Target, a bacterial acetyltransferase (possibly a single domain of it): MSEPTEMTTHDPVTVEDLALVIEELEQYRERLLNETVTTAQRAKLSKSKAMSNLEPILAQIDNQLQILRDQQANLSSTH

Starting nanobody: EVQLVESGGGVVQPGGSLRLSCVASRIDVSNSIMAWYRQTPGNQRDWLATILLLGFTVYADSVKGRFTVSRDNAKNTVYLQMNSLRPEDTALYYCRDLLNGYWGQGTLVTVSS

Predicted starting complex, target first:
């Protein structure tokens, strides 16, 4: 036998693997939005300004969600 | 070829803490989605925590508040800080590159009661 044990294992990522992460990231996004609005209200800051500061962060989260959802869609494809 | 090497497992008493490390090669952990799983004999690997591209972290309900995932991009390493350990946390712990599907070899954590 020519080969020592390959230490790397490769199991295909499943739809369920990604679904768990997507669900938790969606919940994180919701909490972040709600906490930002609440904190701005308590500090008597403009809601509009607080949302403007949050907007780039939400866009980055939405990009990560899109990557995960695209990967799920690809797992459902057959070539 | 991608290689993920976990370390930091060992024997700890209930209520104790351990920090696991996952050192990656041939990928940058900052450019992937890195996750921790654990497995007991005869069972599927259970997802625990994920650190995303921009450092956002998400957790399974079973470990929220007790486990924290982090990374050190300069060392190309992902960590799992485990606090308030319980006997049911006894398992083989795996690091995974969730974008590409690679697994590490696992590191054993035993919480003796």

The site comprised a loop near the target's N-terminus, Thr9 to Val13, and two helical stretches, Asp17 to Tyr28 and Gln60 to Gln71. Residues are numbered sequentially along each chain, not by an antibody scheme. Nothing was measured in the lab: all structures were computed, and each effect was judged from the predicted interface. Each step mutated the best design so far, called the reference, and was compared with it. The starting nanobody could not be placed on the target with confidence.

The first step, L99P in CDR3, was predicted to weaken binding. Proline restricts the backbone and removes an amide hydrogen, but neither version docked reliably, so no contact could explain the result.

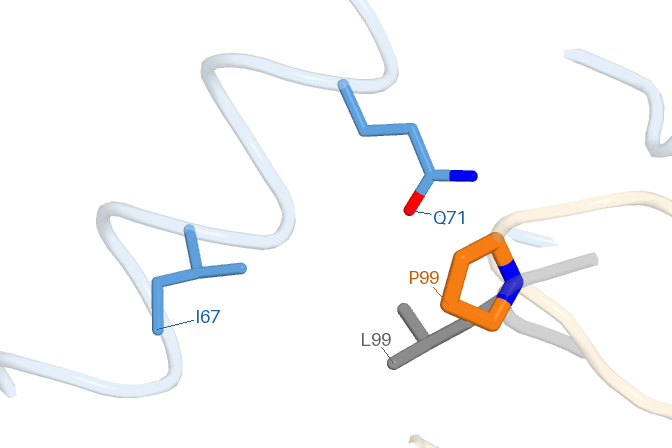
L99P near target Ile67 and Gln71, with the old side chain gray, the new one orange and target residues blue. Only one of the repeated predictions is pictured each time, with dashes for its possible hydrogen bonds; a bond that most other predictions lack is treated as absent in the text.

With Y59E/R96Y, spanning CDR2 and CDR3, predicted affinity fell. The pair added an acid and removed a positive charge, which might be unhelpful at an acidic site, but the pose remained too uncertain to tell.

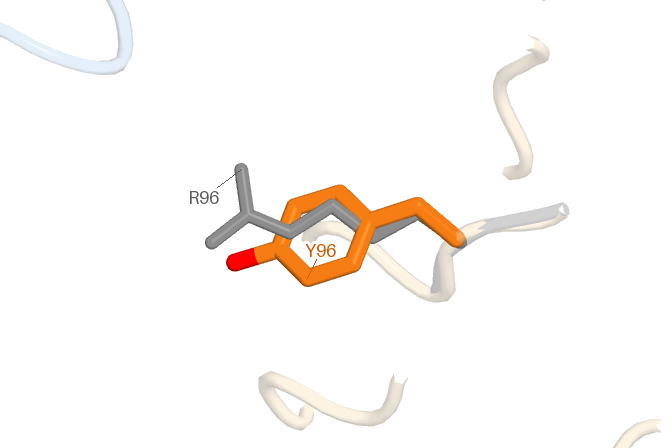
R96Y, with the old binder laid onto the new pose and no target residue close enough to draw.

V58Y in CDR2 was also predicted to weaken binding. The larger aromatic side chain brought no settled pose, leaving the cause unknown.

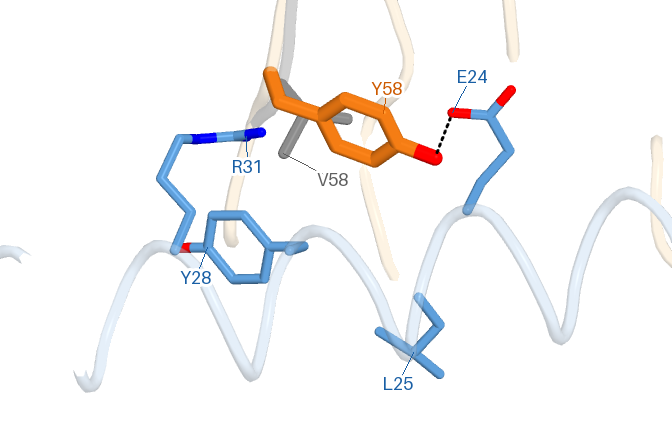
V58Y near target Glu24, Leu25, Tyr28 and Arg31, with the old binder laid onto the new pose.

L98F in CDR3 raised predicted affinity sharply and became the reference. The nanobody now had a defined pose, with its Phe98 against target Val13, Asp17, Leu18 and Val21. A broad, rigid ring probably covered this largely hydrophobic patch, where the loop meets the helix, better than leucine could.

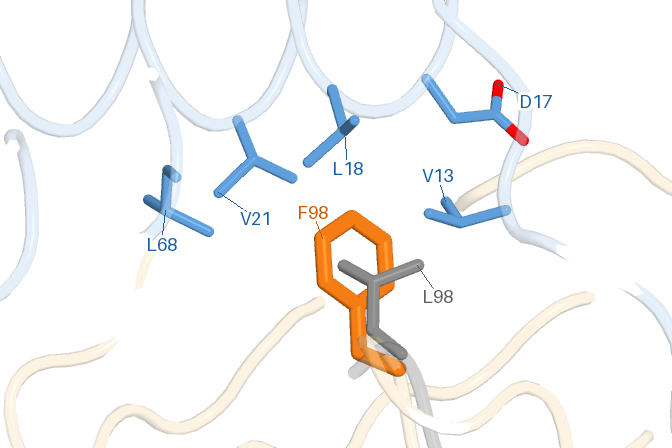
L98F with target Val13, Asp17, Leu18, Val21 and Leu68.

R96F was predicted to weaken binding greatly. The nanobody's Arg96 had hydrogen-bonded to the backbone of target Asp11 and Pro12 and touched Val13. Phenylalanine cannot donate those bonds, which may be why the pose became unreliable.

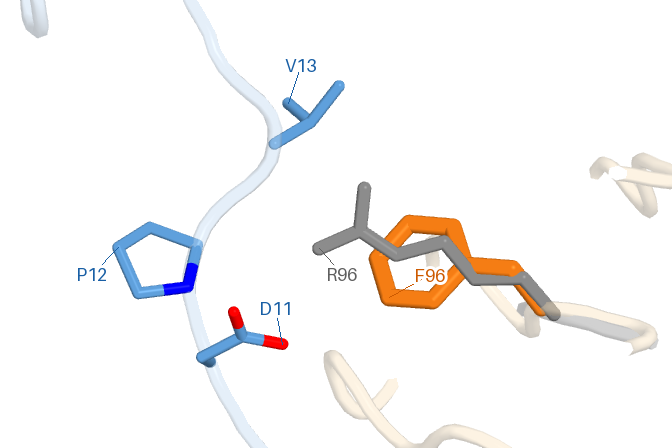
R96F laid onto the earlier pose, with target Asp11, Pro12 and Val13.

L53H in CDR2 left predicted affinity essentially unchanged and was not kept. Histidine, like leucine, rested against target Gln64 and bonded to it through the backbone, an interaction that needs no particular side chain. Elsewhere, the nanobody's Arg96 gained a salt bridge to target Asp17, while its Tyr37 lost contact with that residue.

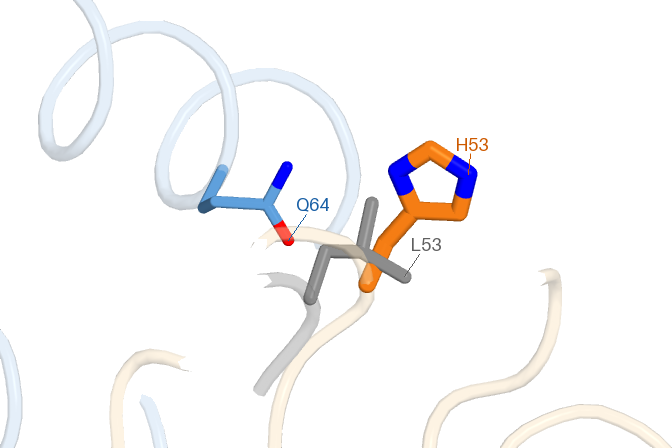
L53H beside target Gln64.

Predicted affinity fell with F56I/L99S. In CDR2, Phe56 had touched target Ile57 and Ile61, whereas isoleucine met Tyr28 and Ile61. In CDR3, Leu99 had lain against target Gln71, but the smaller serine found no steady partner. The backbone bond from the nanobody's Leu53 to target Gln64 also went. Either mutation could have been responsible.

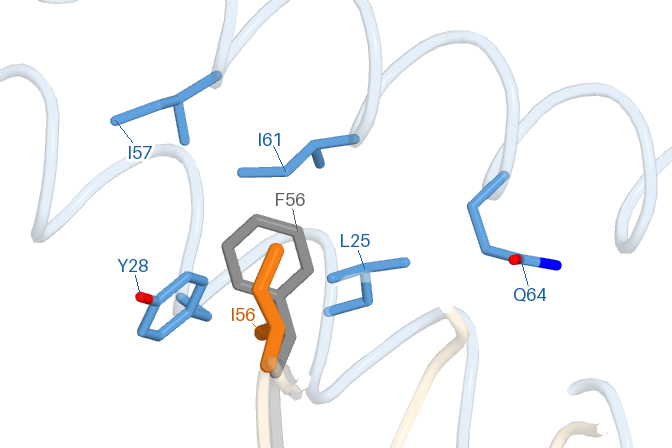
F56I with target Leu25, Tyr28, Ile57, Ile61 and Gln64.

G101I in CDR3 caused a steep fall in predicted affinity. Gly101 had formed a backbone-to-backbone hydrogen bond with target Asp11, and with isoleucine the model no longer settled on a pose. A branched side chain probably could not be accommodated where the two main chains met.

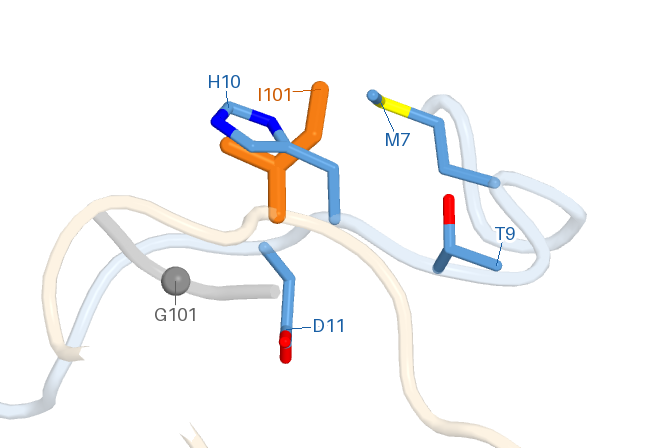
G101I laid onto the earlier pose, with target Met7, Thr9, His10 and Asp11.

G101S was predicted to weaken binding too, though less severely. Serine touched target His10 and bonded to its backbone, but the bond to Asp11 disappeared, as did those from the nanobody's Arg96 to target Pro12 and from its Asn100 to target His10. Even a small side chain seemed to disturb the pairing of the loops, suggesting a need for glycine's compactness or flexibility.

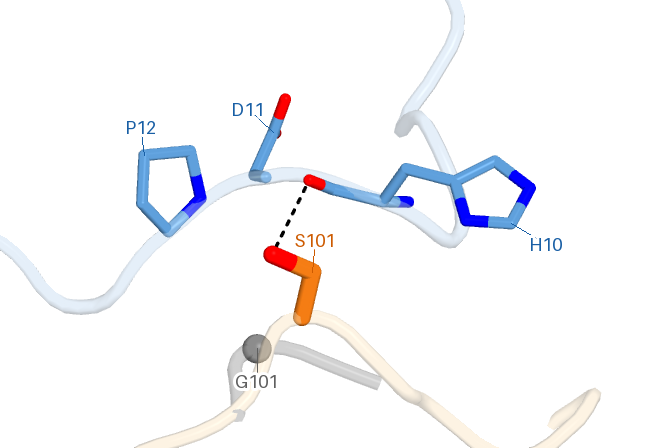
G101S with target His10, Asp11 and Pro12.

L53D/Y102R was predicted to strengthen binding and became the reference. The nanobody's Asp53 kept the backbone bond to target Gln64 and added another hydrogen bond to it, as suits a carboxylate beside an amide. Its Arg102 lay against target His10, as tyrosine had. The nanobody's Leu99 gained a backbone bond to target Val13 and its Asn100 met target Pro12, while its Trp47 replaced Tyr37 against target Asp17. Better polar pairing may have helped, but the two mutations were not tested separately.

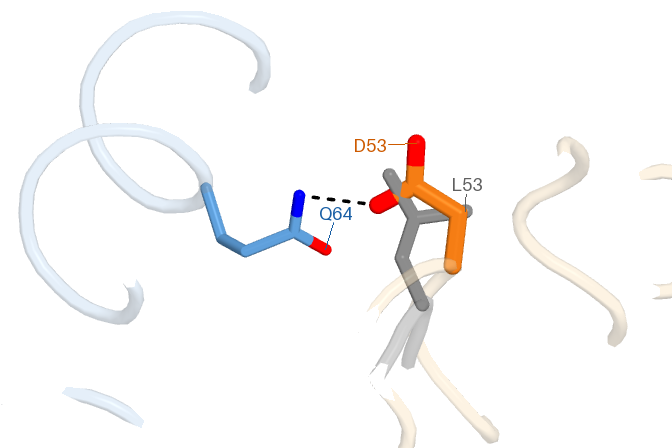
L53D beside target Gln64.

L54H/F56W, both in CDR2, lowered predicted affinity. Leu54 had rested against target Gln60 and Gln64, whereas histidine only grazed Gln60. Tryptophan kept Phe56's contacts with target Tyr28 and Ile61 but, despite its size, lost Ile57 and Gln60. The newly gained bonds to target Gln64 and Val13 also went, suggesting that the pair of rings fitted the helices less well and shifted the nanobody.

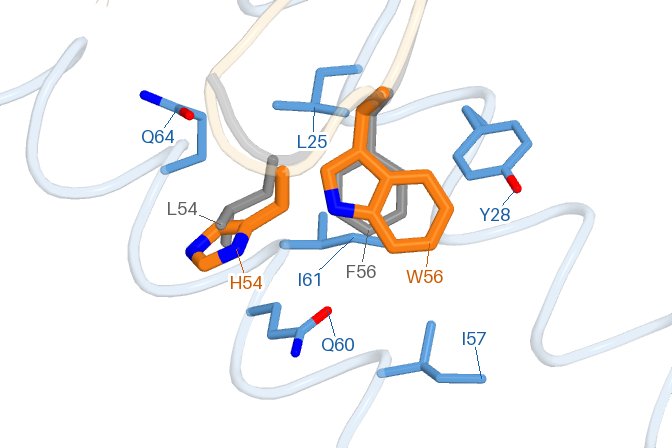
L54H/F56W with target Leu25, Tyr28, Ile57, Gln60, Ile61 and Gln64.

With L52F/F56I, predicted affinity rose, and both mutations were carried forward. In CDR2, Leu52 had touched target Leu25 and Gln64; phenylalanine reached Val21, Leu25 and Leu68, a hydrophobic surface spanning both helices. The nanobody's Ile56 held target Tyr28 and Ile61 but gave up Ile57 and Gln60. The new ring was a plausible source of the gain, although neither mutation was isolated. F56I had now appeared in both an unfavorable pair and a favorable one, so its own effect remained open.

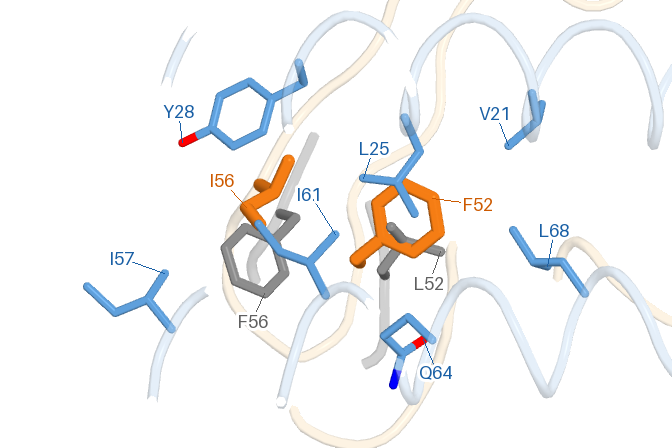
L52F/F56I with target Val21, Leu25, Tyr28, Ile57, Ile61, Gln64 and Leu68.

F98M/N100F was predicted to weaken binding greatly. In the reference, the nanobody's Phe98 sat among target Val13, Leu18, Val21 and Leu68, while its Asn100 touched target Pro12 and bonded through the backbone to His10. With a flexible methionine at one position and a bulky ring at the other, no dependable pose remained.

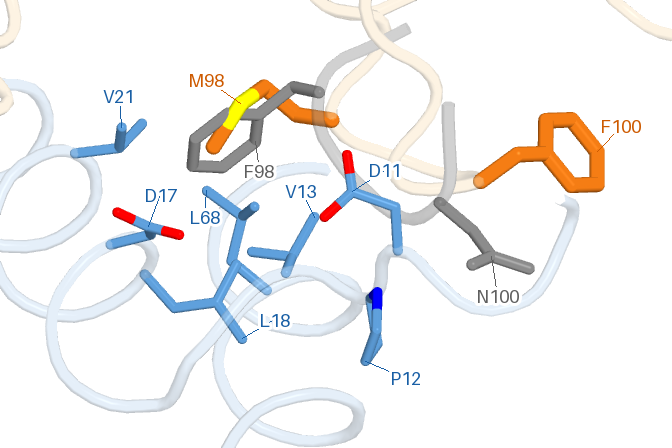
F98M/N100F with target Asp11, Pro12, Val13, Leu18, Val21 and Leu68.

F98M/N100H likewise sent predicted affinity far down. A more polar ring at position 100 did not preserve the pose either. This pointed toward the shared loss of Phe98, though both rings might also have suited position 100 poorly.

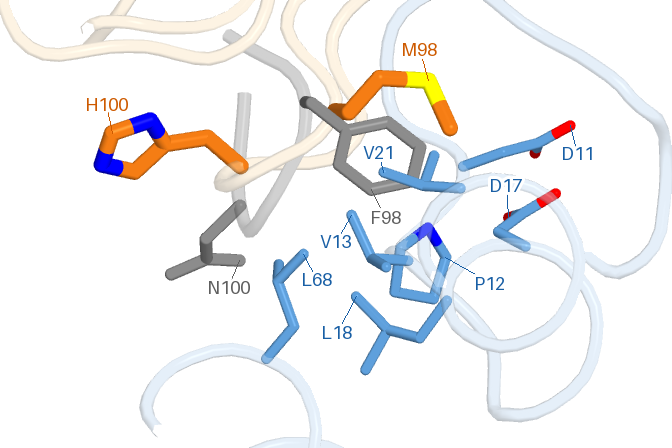
F98M/N100H with target Asp11, Pro12, Val13, Leu18, Val21 and Leu68.

L99D/R102E produced a large drop in predicted affinity. The nanobody's Leu99 had been backbone-bonded to target Val13, and its Arg102 had touched target Thr9; the variant could not be docked reliably. Making CDR3 more negative near target Asp11 and Asp17 may have caused repulsion, but the blame could not be divided.

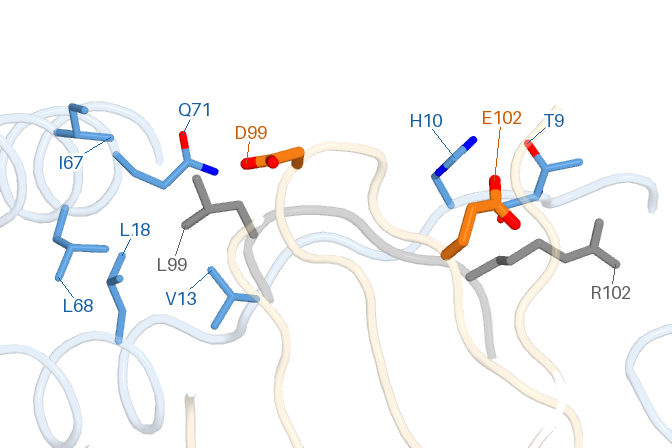
L99D/R102E laid onto the earlier pose, with target Thr9, His10, Val13, Leu18, Ile67, Leu68 and Gln71.

The reversion F98L was predicted to weaken binding markedly. Leucine kept target Val13 but lost Leu18, Val21 and Leu68. The hydrogen bonds from the nanobody's Leu99 to target Val13 and from its Trp103 to target Asp11 also broke, and a new salt bridge from its Arg96 to target Asp17 did not compensate. This single mutation suggested that the ring both filled the hydrophobic patch and held the rest of CDR3 in place.

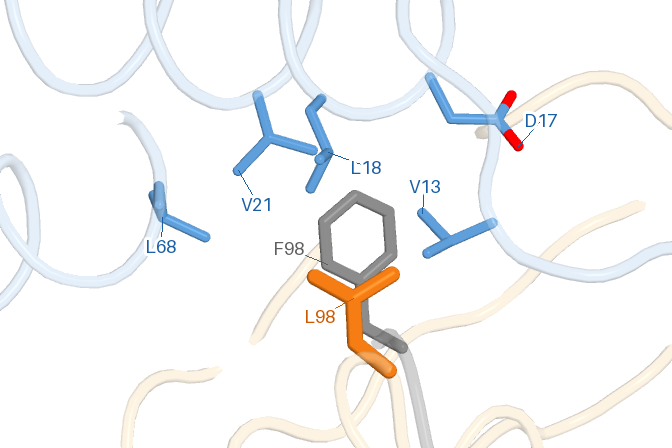
F98L with target Val13, Asp17, Leu18, Val21 and Leu68.

Predicted affinity fell steeply with L54I/F98M. The nanobody's Leu54 had touched target Gln60 and Gln64, but the variant had no trustworthy pose in which to assess isoleucine. Replacing Phe98 was the likelier cause, given the other variants at that position, although methionine was never tried alone.

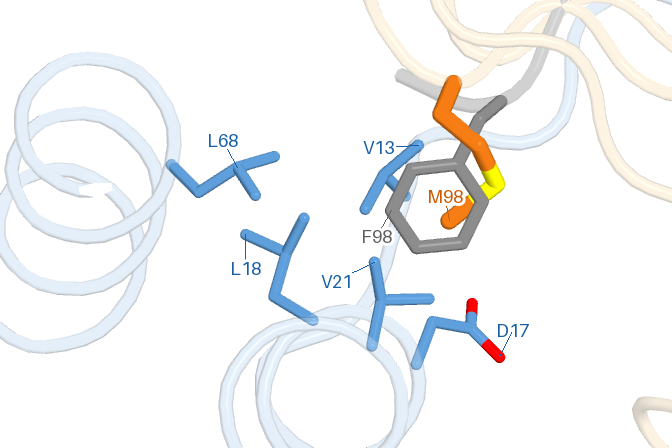
F98M with target Val13, Asp17, Leu18, Val21 and Leu68.

F98L/N100D was also predicted to weaken binding greatly. Leucine reached only target Val21, and the nanobody's Asp100 kept the backbone bond to target His10 but lost Pro12. The same bonds to target Val13 and Asp11 broke as with F98L alone, so the missing ring could account for the fall, leaving the effect of aspartate unclear.

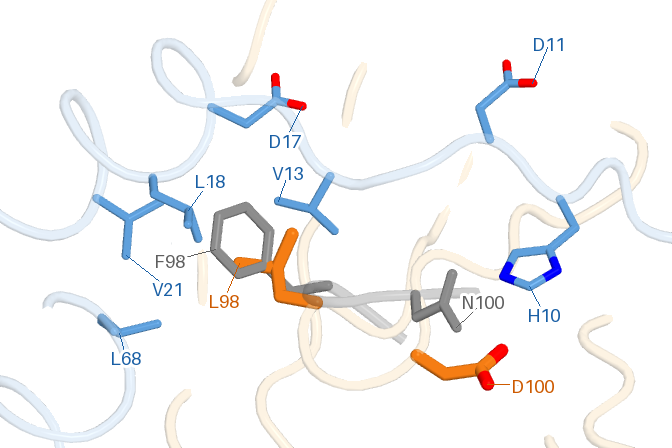
F98L/N100D with target His10, Asp11, Val13, Leu18, Val21 and Leu68.

The best design overall carried L52F/L53D/F56I/L98F/Y102R. It was predicted to bind far more strongly than the start, although its modelled interface was only moderately confident.

Final nanobody: EVQLVESGGGVVQPGGSLRLSCVASRIDVSNSIMAWYRQTPGNQRDWLATIFDLGITVYADSVKGRFTVSRDNAKNTVYLQMNSLRPEDTALYYCRDFLNGRWGQGTLVTVSS

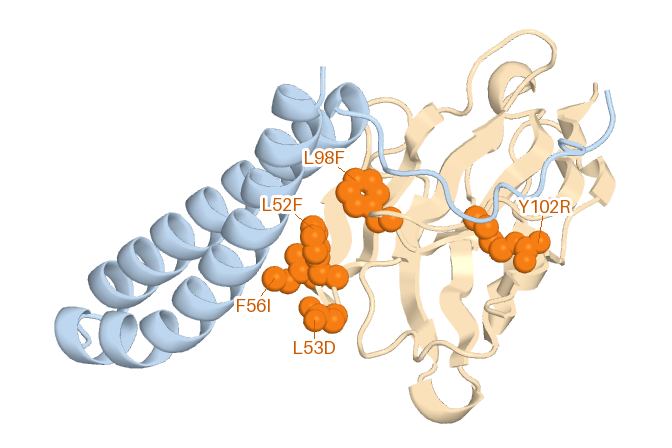
The final complex, with the target pale blue, the nanobody pale orange and the side chains that differ from the start as orange spheres.

Above all, the predictions favored phenylalanine at nanobody position 98, set among target Val13, Leu18, Val21 and Leu68. Around it, they favored a CDR3 able to hydrogen-bond along the target's loop: Arg96 and Gly101 to the backbone of Asp11, Leu99 to Val13 and Asn100 to His10, with framework Trp103 also bonding to Asp11 and Arg102 beside Thr9.

On the helices, with support only from paired mutations, they favored hydrophobic CDR2 side chains and a polar partner for target Gln64. The nanobody's Phe52 covered target Val21, Leu25 and Leu68, its Ile56 met Tyr28 and Ile61, its Leu54 lay along Gln60 and Gln64, and its Asp53 bonded to Gln64. In the framework, which was never mutated, Trp47 covered target Asp17, Leu20 and Val21, and Lys64 formed a salt bridge with target Glu24.

The predictions argued most clearly against giving up the nanobody's ring at 98, replacing Arg96 with an aromatic residue or adding a side chain at 101. More tentatively, they disfavored acids at 99 and 102 together, and histidine at 54 combined with tryptophan at 56.